# Designing a minibinder against a transposase family protein

Our target is a transposase family protein, possibly just one domain of it: MINNVERIKKLKEENYQKIFGIKKNTFDKMLKLLNESYRIEHLRGGHPPKLSVLDRLVIMLSYYRDYRTMENIAFEYGVAKSTICECVKWVENILIKSEEFSLPKKGNLSGTLR

We start from this 88-residue minibinder: NELKKMRDEIIEYYRELKEEMELSEKAKKLIDEAIELIKKGDKEGYLEVVREIIKEERDNYELFEQIIIAQLSGGRYMELLKEEEEKQ

Co-folded model of the target and the binder:
Amino acid sequence: MINNVERIKKLKEENYQKIFGIKKNTFDKMLKLLNESYRIEHLRGGHPPKLSVLDRLVIMLSYYRDYRTMENIAFEYGVAKSTICECVKWVENILIKSEEFSLPKKGNLSGTLR
Amino acid sequence: NELKKMRDEIIEYYRELKEEMELSEKAKKLIDEAIELIKKGDKEGYLEVVREIIKEERDNYELFEQIIIAQLSGGRYMELLKEEEEKQ
């Protein structure tokens, strides 16, 4: 079974690009934003999610980087395809609202690059 | 009009990627295709072409971080465009 917490603990910073396609700094910035949004949503209570915030970020990156189908990812995580679809959308919606991951004004490349 | 501004910003970002980054000729053609699909409002085609760009340039890690930013905005534009068309 997938345990992304343990996998991240063992992953050297230099290997983030090979595994996820992004630098560790970028990964950490994304995870921080996602965790804060989850914390706000969770203030009303509710059941623990099947997919952790970390799982959701890893899933979104895998979907784009590895040309995987949502069905393949759903099988790997033991969830419905619709859960993966909602997961990817959830991550995307949070990231687009941030200054760090929105388009810079006048078409300059993102500050997350160089 | 706000949607048009958003569309034009996304298109310019893709053009800057094509101009500023070292890309294969196939990747450059795929970026041109993505731009045309954005202009047409073809969400499914656009999303598939973006995935093809990423596959073509899989080891271009600098591009991948930039393409995620472009895709976040492009996907959002397509959703807003669909909502606006449904009001008509």

The site combines helices and loops. The binder's helix 3 lies along target Y63 to R68, helix 4 reaches target G21 to T26 and E92 to I96, and helix 1 meets the loop around target L103. All structures and binding outcomes here are computed, and none has been tested experimentally.

Design 1. We begin with Q66R in helix 4, where the glutamine rests against target L113. Following this substitution, the binder is predicted to bind more strongly. The arginine lies against target L109 instead, perhaps because its long hydrocarbon stem suits a leucine neighbor. This becomes the running best.

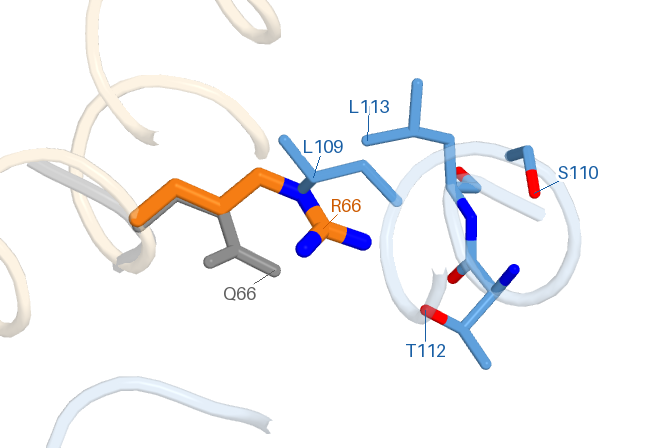
Q66R near target L109 and L113, with the old side chain gray, the new one orange and target residues blue. These views use one predicted model apiece and draw its polar contacts as dashes; the discussion ignores those that don't recur across predictions.

Design 2. Next come M21E, L47K, I54M and Q71M. Binder M21, in a loop, has no lasting contact. In helix 3, L47 grazes target Y64 and I54 touches target Y64 and R65, while Q71 in helix 4 hydrogen-bonds to that same tyrosine. Together, the substitutions probably improve binding. K47 lies against target Y64 and forms a salt bridge with target E92, M54 keeps target R65, M71 covers target Y64, and E21 stays free. The charge pair is a plausible contributor, though nothing isolates it. All four carry forward.

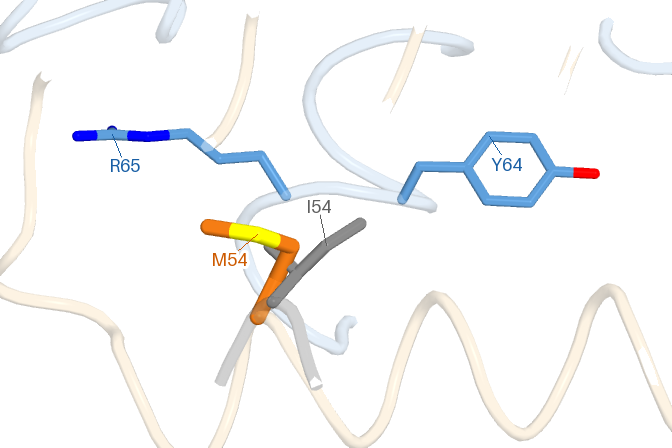
I54M beside target Y64 and R65.

Design 3. Now take R51H, E52G, E62M and E65K. Binder R51 lies across target Y63, Y64 and Y67, hydrogen-bonding to the backbone of target Y63 and R68. E65 hydrogen-bonds to target T26 and the backbone of target G21 and K23. E52 and E62 only brush target Y67 and Q17, respectively. The predicted outcome against the running best is a large loss. H51 keeps the tyrosine contacts without the hydrogen bonds, and the other three disengage. Losing both polar networks may explain it.

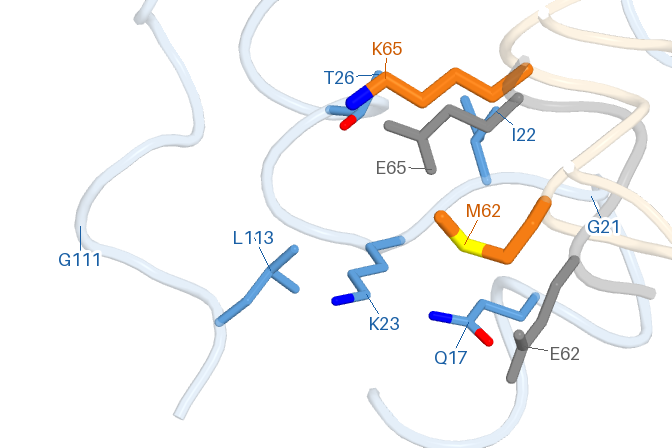
E65K and E62M near target Q17, G21, K23 and T26.

Design 4. K47E and E62K reverse two charges. Binder K47 pairs with target E92, and loop residue E62 skims target Q17. Versus the running best, modeled binding is much weaker. Neither new residue holds a contact, the binder shifts, and its R51 loses its backbone hydrogen bonds. Repulsion between binder E47 and target E92 is a reasonable suspect, although E62K may contribute.

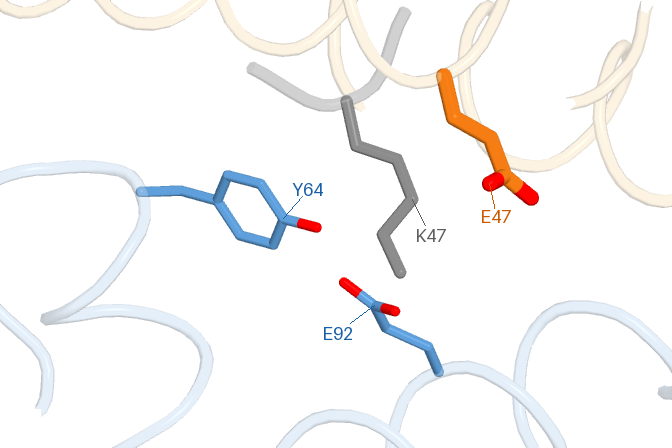
K47E with target Y64 and E92.

Design 5. Here we have Y13W and R66H. Y13, in helix 1, sits against target L103 and P104, while R66 touches target L109 only lightly in this model. According to the prediction, the binder is about as good at holding the target. W13 keeps the same partners, and H66 hydrogen-bonds to the backbone of target L109, but binder I69 loses target L103. These changes may offset one another, and neither substitution is kept.

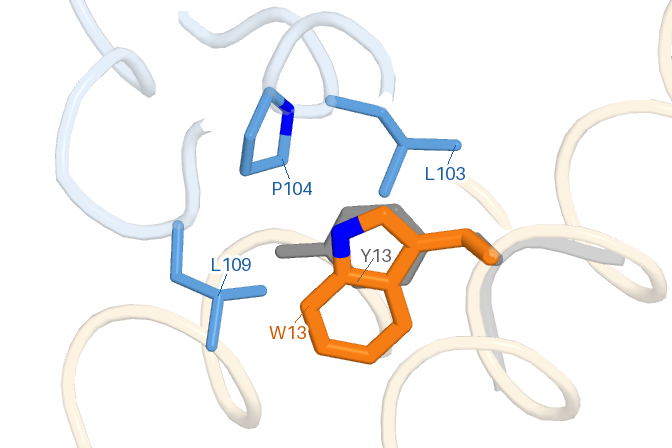
Y13W beside target L103, P104 and L109.

Design 6. A70G and G75A remove one methyl group from helix 4 and add another. Binder A70 grazes target L103, and G75 grazes target I96. As far as predicted binding goes, the pair is beneficial. G70 has no lasting contact, while A75 settles against target I96. Alanine may fill a small hydrophobic gap and steady the helix, though we cannot separate the two effects from those of A70G. This is the new running best.

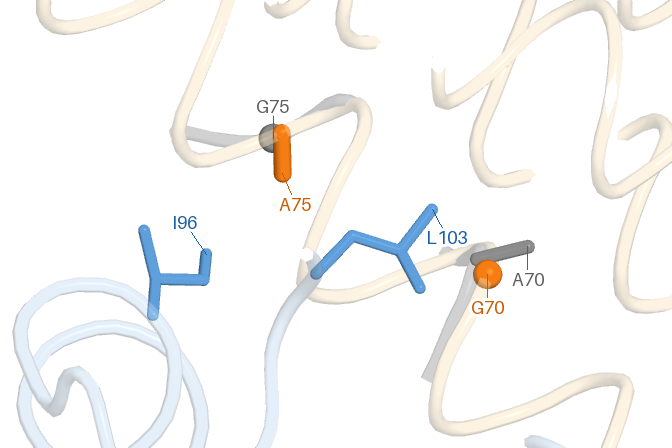
G75A and A70G near target I96 and L103.

Design 7. Consider E9F and L72V. E9, in helix 1, brushes target L103 and P104, and L72, in helix 4, nestles against target L95 and I96. Following these substitutions, the binder is expected to bind far more weakly. Yet F9 sits more firmly on its neighbors, and V72 keeps its partners and adds target F101. Binder F64 does lose target L61, but the contacts offer no clear explanation.

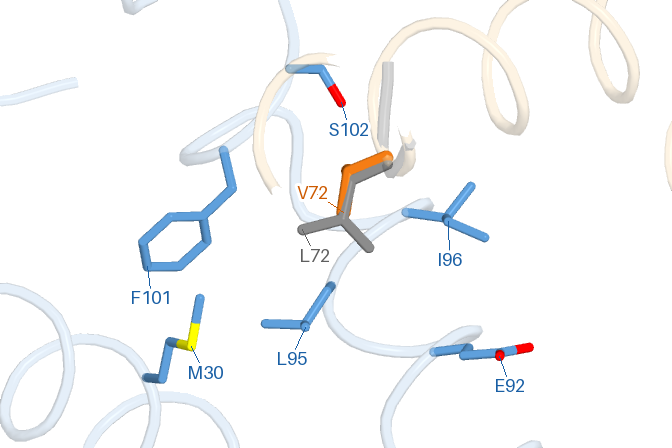
L72V among target L95, I96 and F101.

Design 8. I68V shortens a helix 4 side chain that leans on target Y64. It probably impairs binding severely. The valine loses that tyrosine and only skims target I22 and M30, while binder F64 loses target L61. As a lone substitution, this is instructive: a single carbon seems to matter for filling this hydrophobic space.

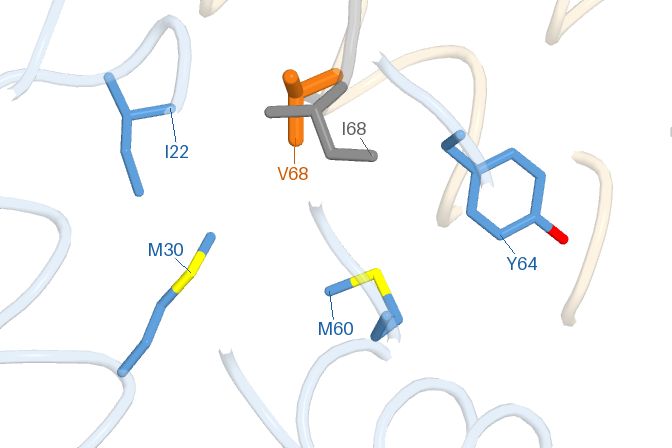
I68V among target I22, M30, M60 and Y64.

Design 9. R58L and L72R swap residue types. Binder R58, in a loop, lightly touches target D66, and L72 rests on target L95 and I96. The computed outcome against the running best is a heavy loss. The binder adopts a different pose, with L58 against target I22 and L61, and R72 bonding to target E92 and N93. A charge may fit poorly in the leucine's hydrophobic seat, and new bonds need not mean a better interface.

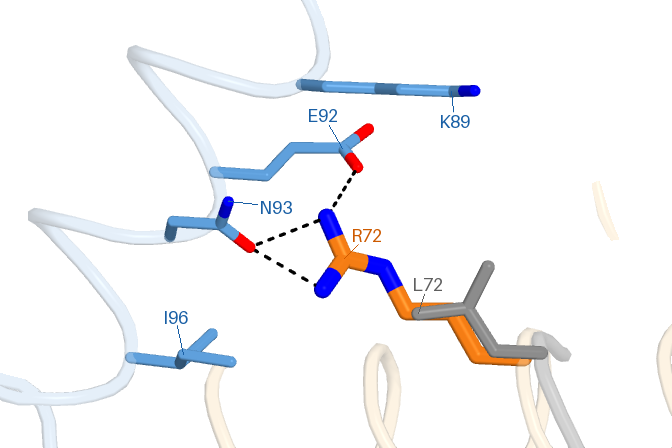
L72R near target E92, N93 and I96, with the old binder laid onto the new pose.

Design 10. Now we try Y61S and R76S. The binder's loop residue Y61 lies along target K18, and R76 in helix 4 covers target I96. Versus the running best, the prediction is far weaker binding. S61 makes a backbone hydrogen bond with target Q17, and S76 bonds to the backbone of target I96 while still touching it. These bonds apparently cannot replace the surface that the larger side chains cover.

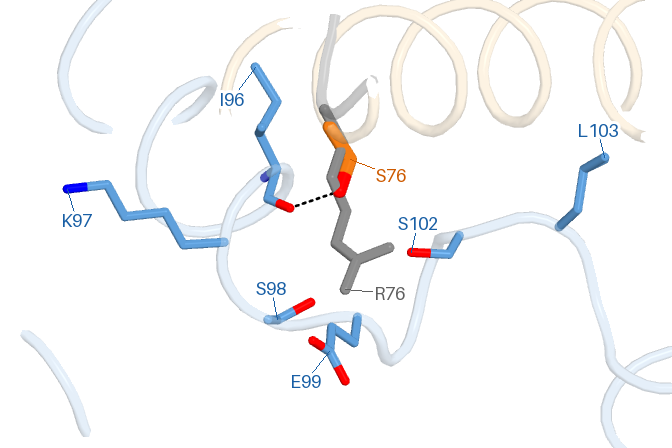
R76S near target I96, K97 and S98.

Design 11. This one combines Y13R, E48L, R51E and K55N. Binder Y13 touches target L103 and L109. E48 hydrogen-bonds to target Y67, K55 rests against that ring, and R51 grips the backbone of target Y63 and R68. According to the prediction, the binder becomes much worse at holding the target. R13 leaves the leucines, L48 disengages, and N55 stays on target Y67. E51 hydrogen-bonds to target Y63 but loses the backbone grip, as glutamate cannot donate like arginine. Positions 13 and 51 are both plausible causes.

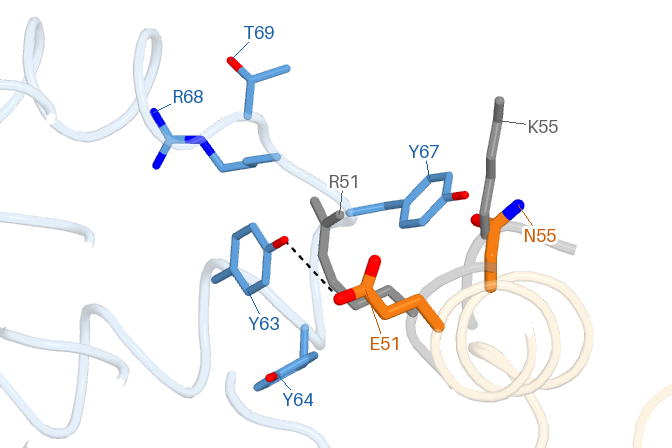
R51E and K55N beside target Y63, Y64, Y67 and R68.

Design 12. Now E48L comes alone, replacing the helix 3 glutamate that hydrogen-bonds to target Y67. As far as modeled binding goes, it is roughly neutral. The leucine makes no lasting contact, but binder E52 takes over the hydrogen bond, which may compensate. So E48L by itself is unlikely to explain design 11. The running best stays.

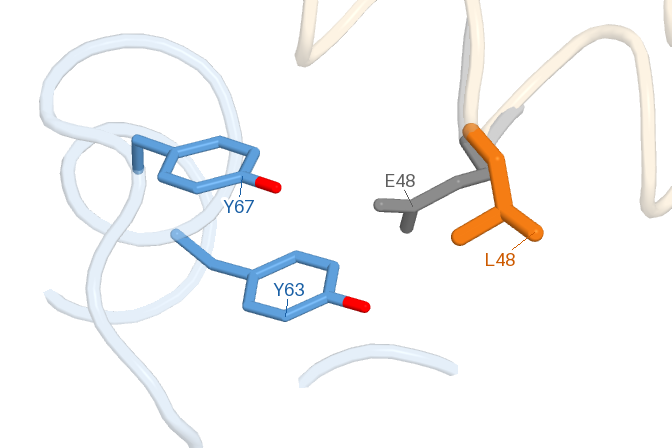
E48L near target Y63 and Y67.

Design 13. We turn to E48N, F64L, I68Q and L72H. Binder E48 bonds to target Y67. Along helix 4, F64 nests among target G21, I22, L61, Y64 and R65, I68 meets target Y64, and L72 meets target L95 and I96. Following these substitutions, predicted binding is far weaker. N48 disengages, L64 retains only target G21 and R65, Q68 moves to target I22, and H72 loses target I96. Smaller or more polar side chains probably fill this hydrophobic stretch poorly.

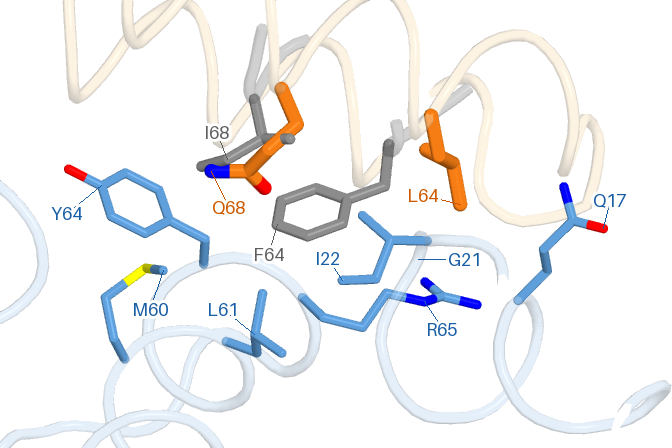
F64L and I68Q among target G21, I22, L61, Y64 and R65.

Design 14. Take I10F, R51V, E65K and L72Q. Binder I10 touches target L103, R51 and E65 hydrogen-bond to the target's backbone, and L72 sits on target L95 and I96. This combination probably impairs binding greatly. The model finds no reliable placement for the binder, so we cannot read new contacts. Disturbing several anchors at once may be the cause.

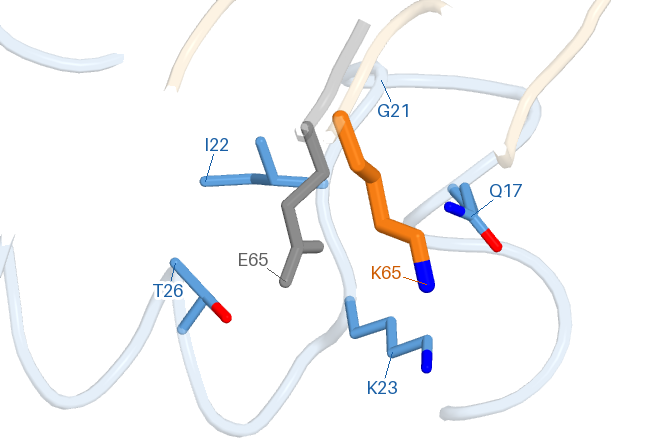
E65K near target G21, K23 and T26, with the variant laid onto the earlier design's pose.

Design 15. I69N changes a helix 4 residue that just brushes target F101. The predicted outcome against the running best is essentially a wash. The asparagine hydrogen-bonds to target S110, plausibly trading one modest contact for another. We keep the isoleucine.

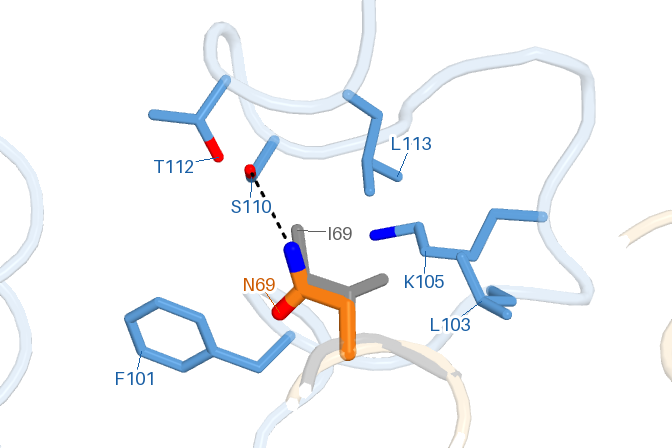
I69N near target F101, L103 and S110.

Design 16. Here are E9D, Y13F and E16K in helix 1, with I69A. Binder E9 grazes target L103 and P104, Y13 touches target L103 and L109, E16 is free, and I69 skims target F101. Versus the running best, computed binding is weaker. D9 brushes target K106, K16 stays free, and A69 meets target S102 and L103. F13 loses target L109, and binder E65 loses its backbone bond to target G21. Either loss might contribute.

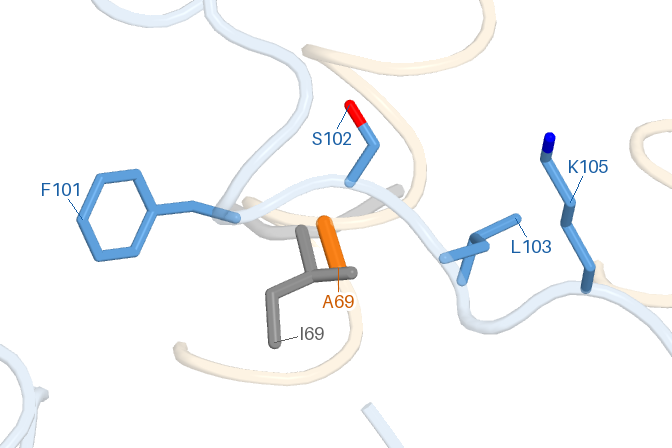
I69A near target F101, S102 and L103.

The overall best is design 6, carrying M21E, L47K, I54M, Q66R, A70G, Q71M and G75A. It is predicted to bind far better than the start, with a confidently modeled interface: NELKKMRDEIIEYYRELKEEEELSEKAKKLIDEAIELIKKGDKEGYKEVVREIMKEERDNYELFERIIIGMLSGARYMELLKEEEEKQ

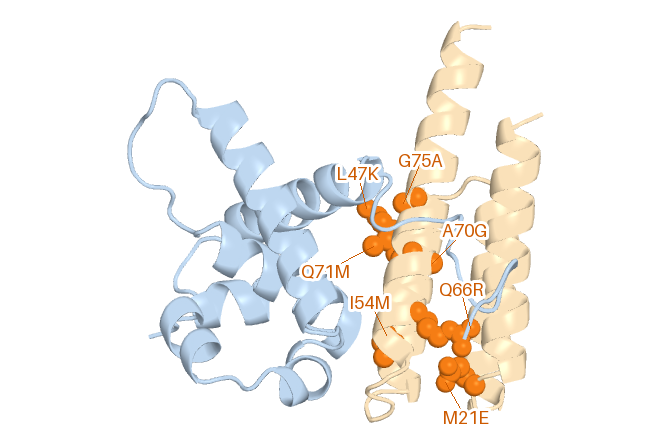
The final complex, with the target pale blue, the binder pale orange and side chains that differ from the start as orange spheres.

So what does this target want? The predictions favor a hydrophobic face on the binder's helix 4: aromatic F64 among target I22, L61 and Y64, I68 and M71 against target Y64, and L72 and a small A75 against target I96. Binder I68 has the most direct evidence, since most other positions change only in groups.

Around that face, they favor binder R51 donating hydrogen bonds to the backbone of target Y63 and R68, E65 bonding to target K23 and T26, and a positive K47 opposite target E92. Large side chains at binder 61 and 76, and an aromatic at 13 against target L103, appear worth keeping. Binder positions 48 and 69 look more tolerant. The predictions argue against shrinking the hydrophobic core residues or making them polar, reversing the charges at binder 47, 51 or 65, and giving up close packing for an extra hydrogen bond.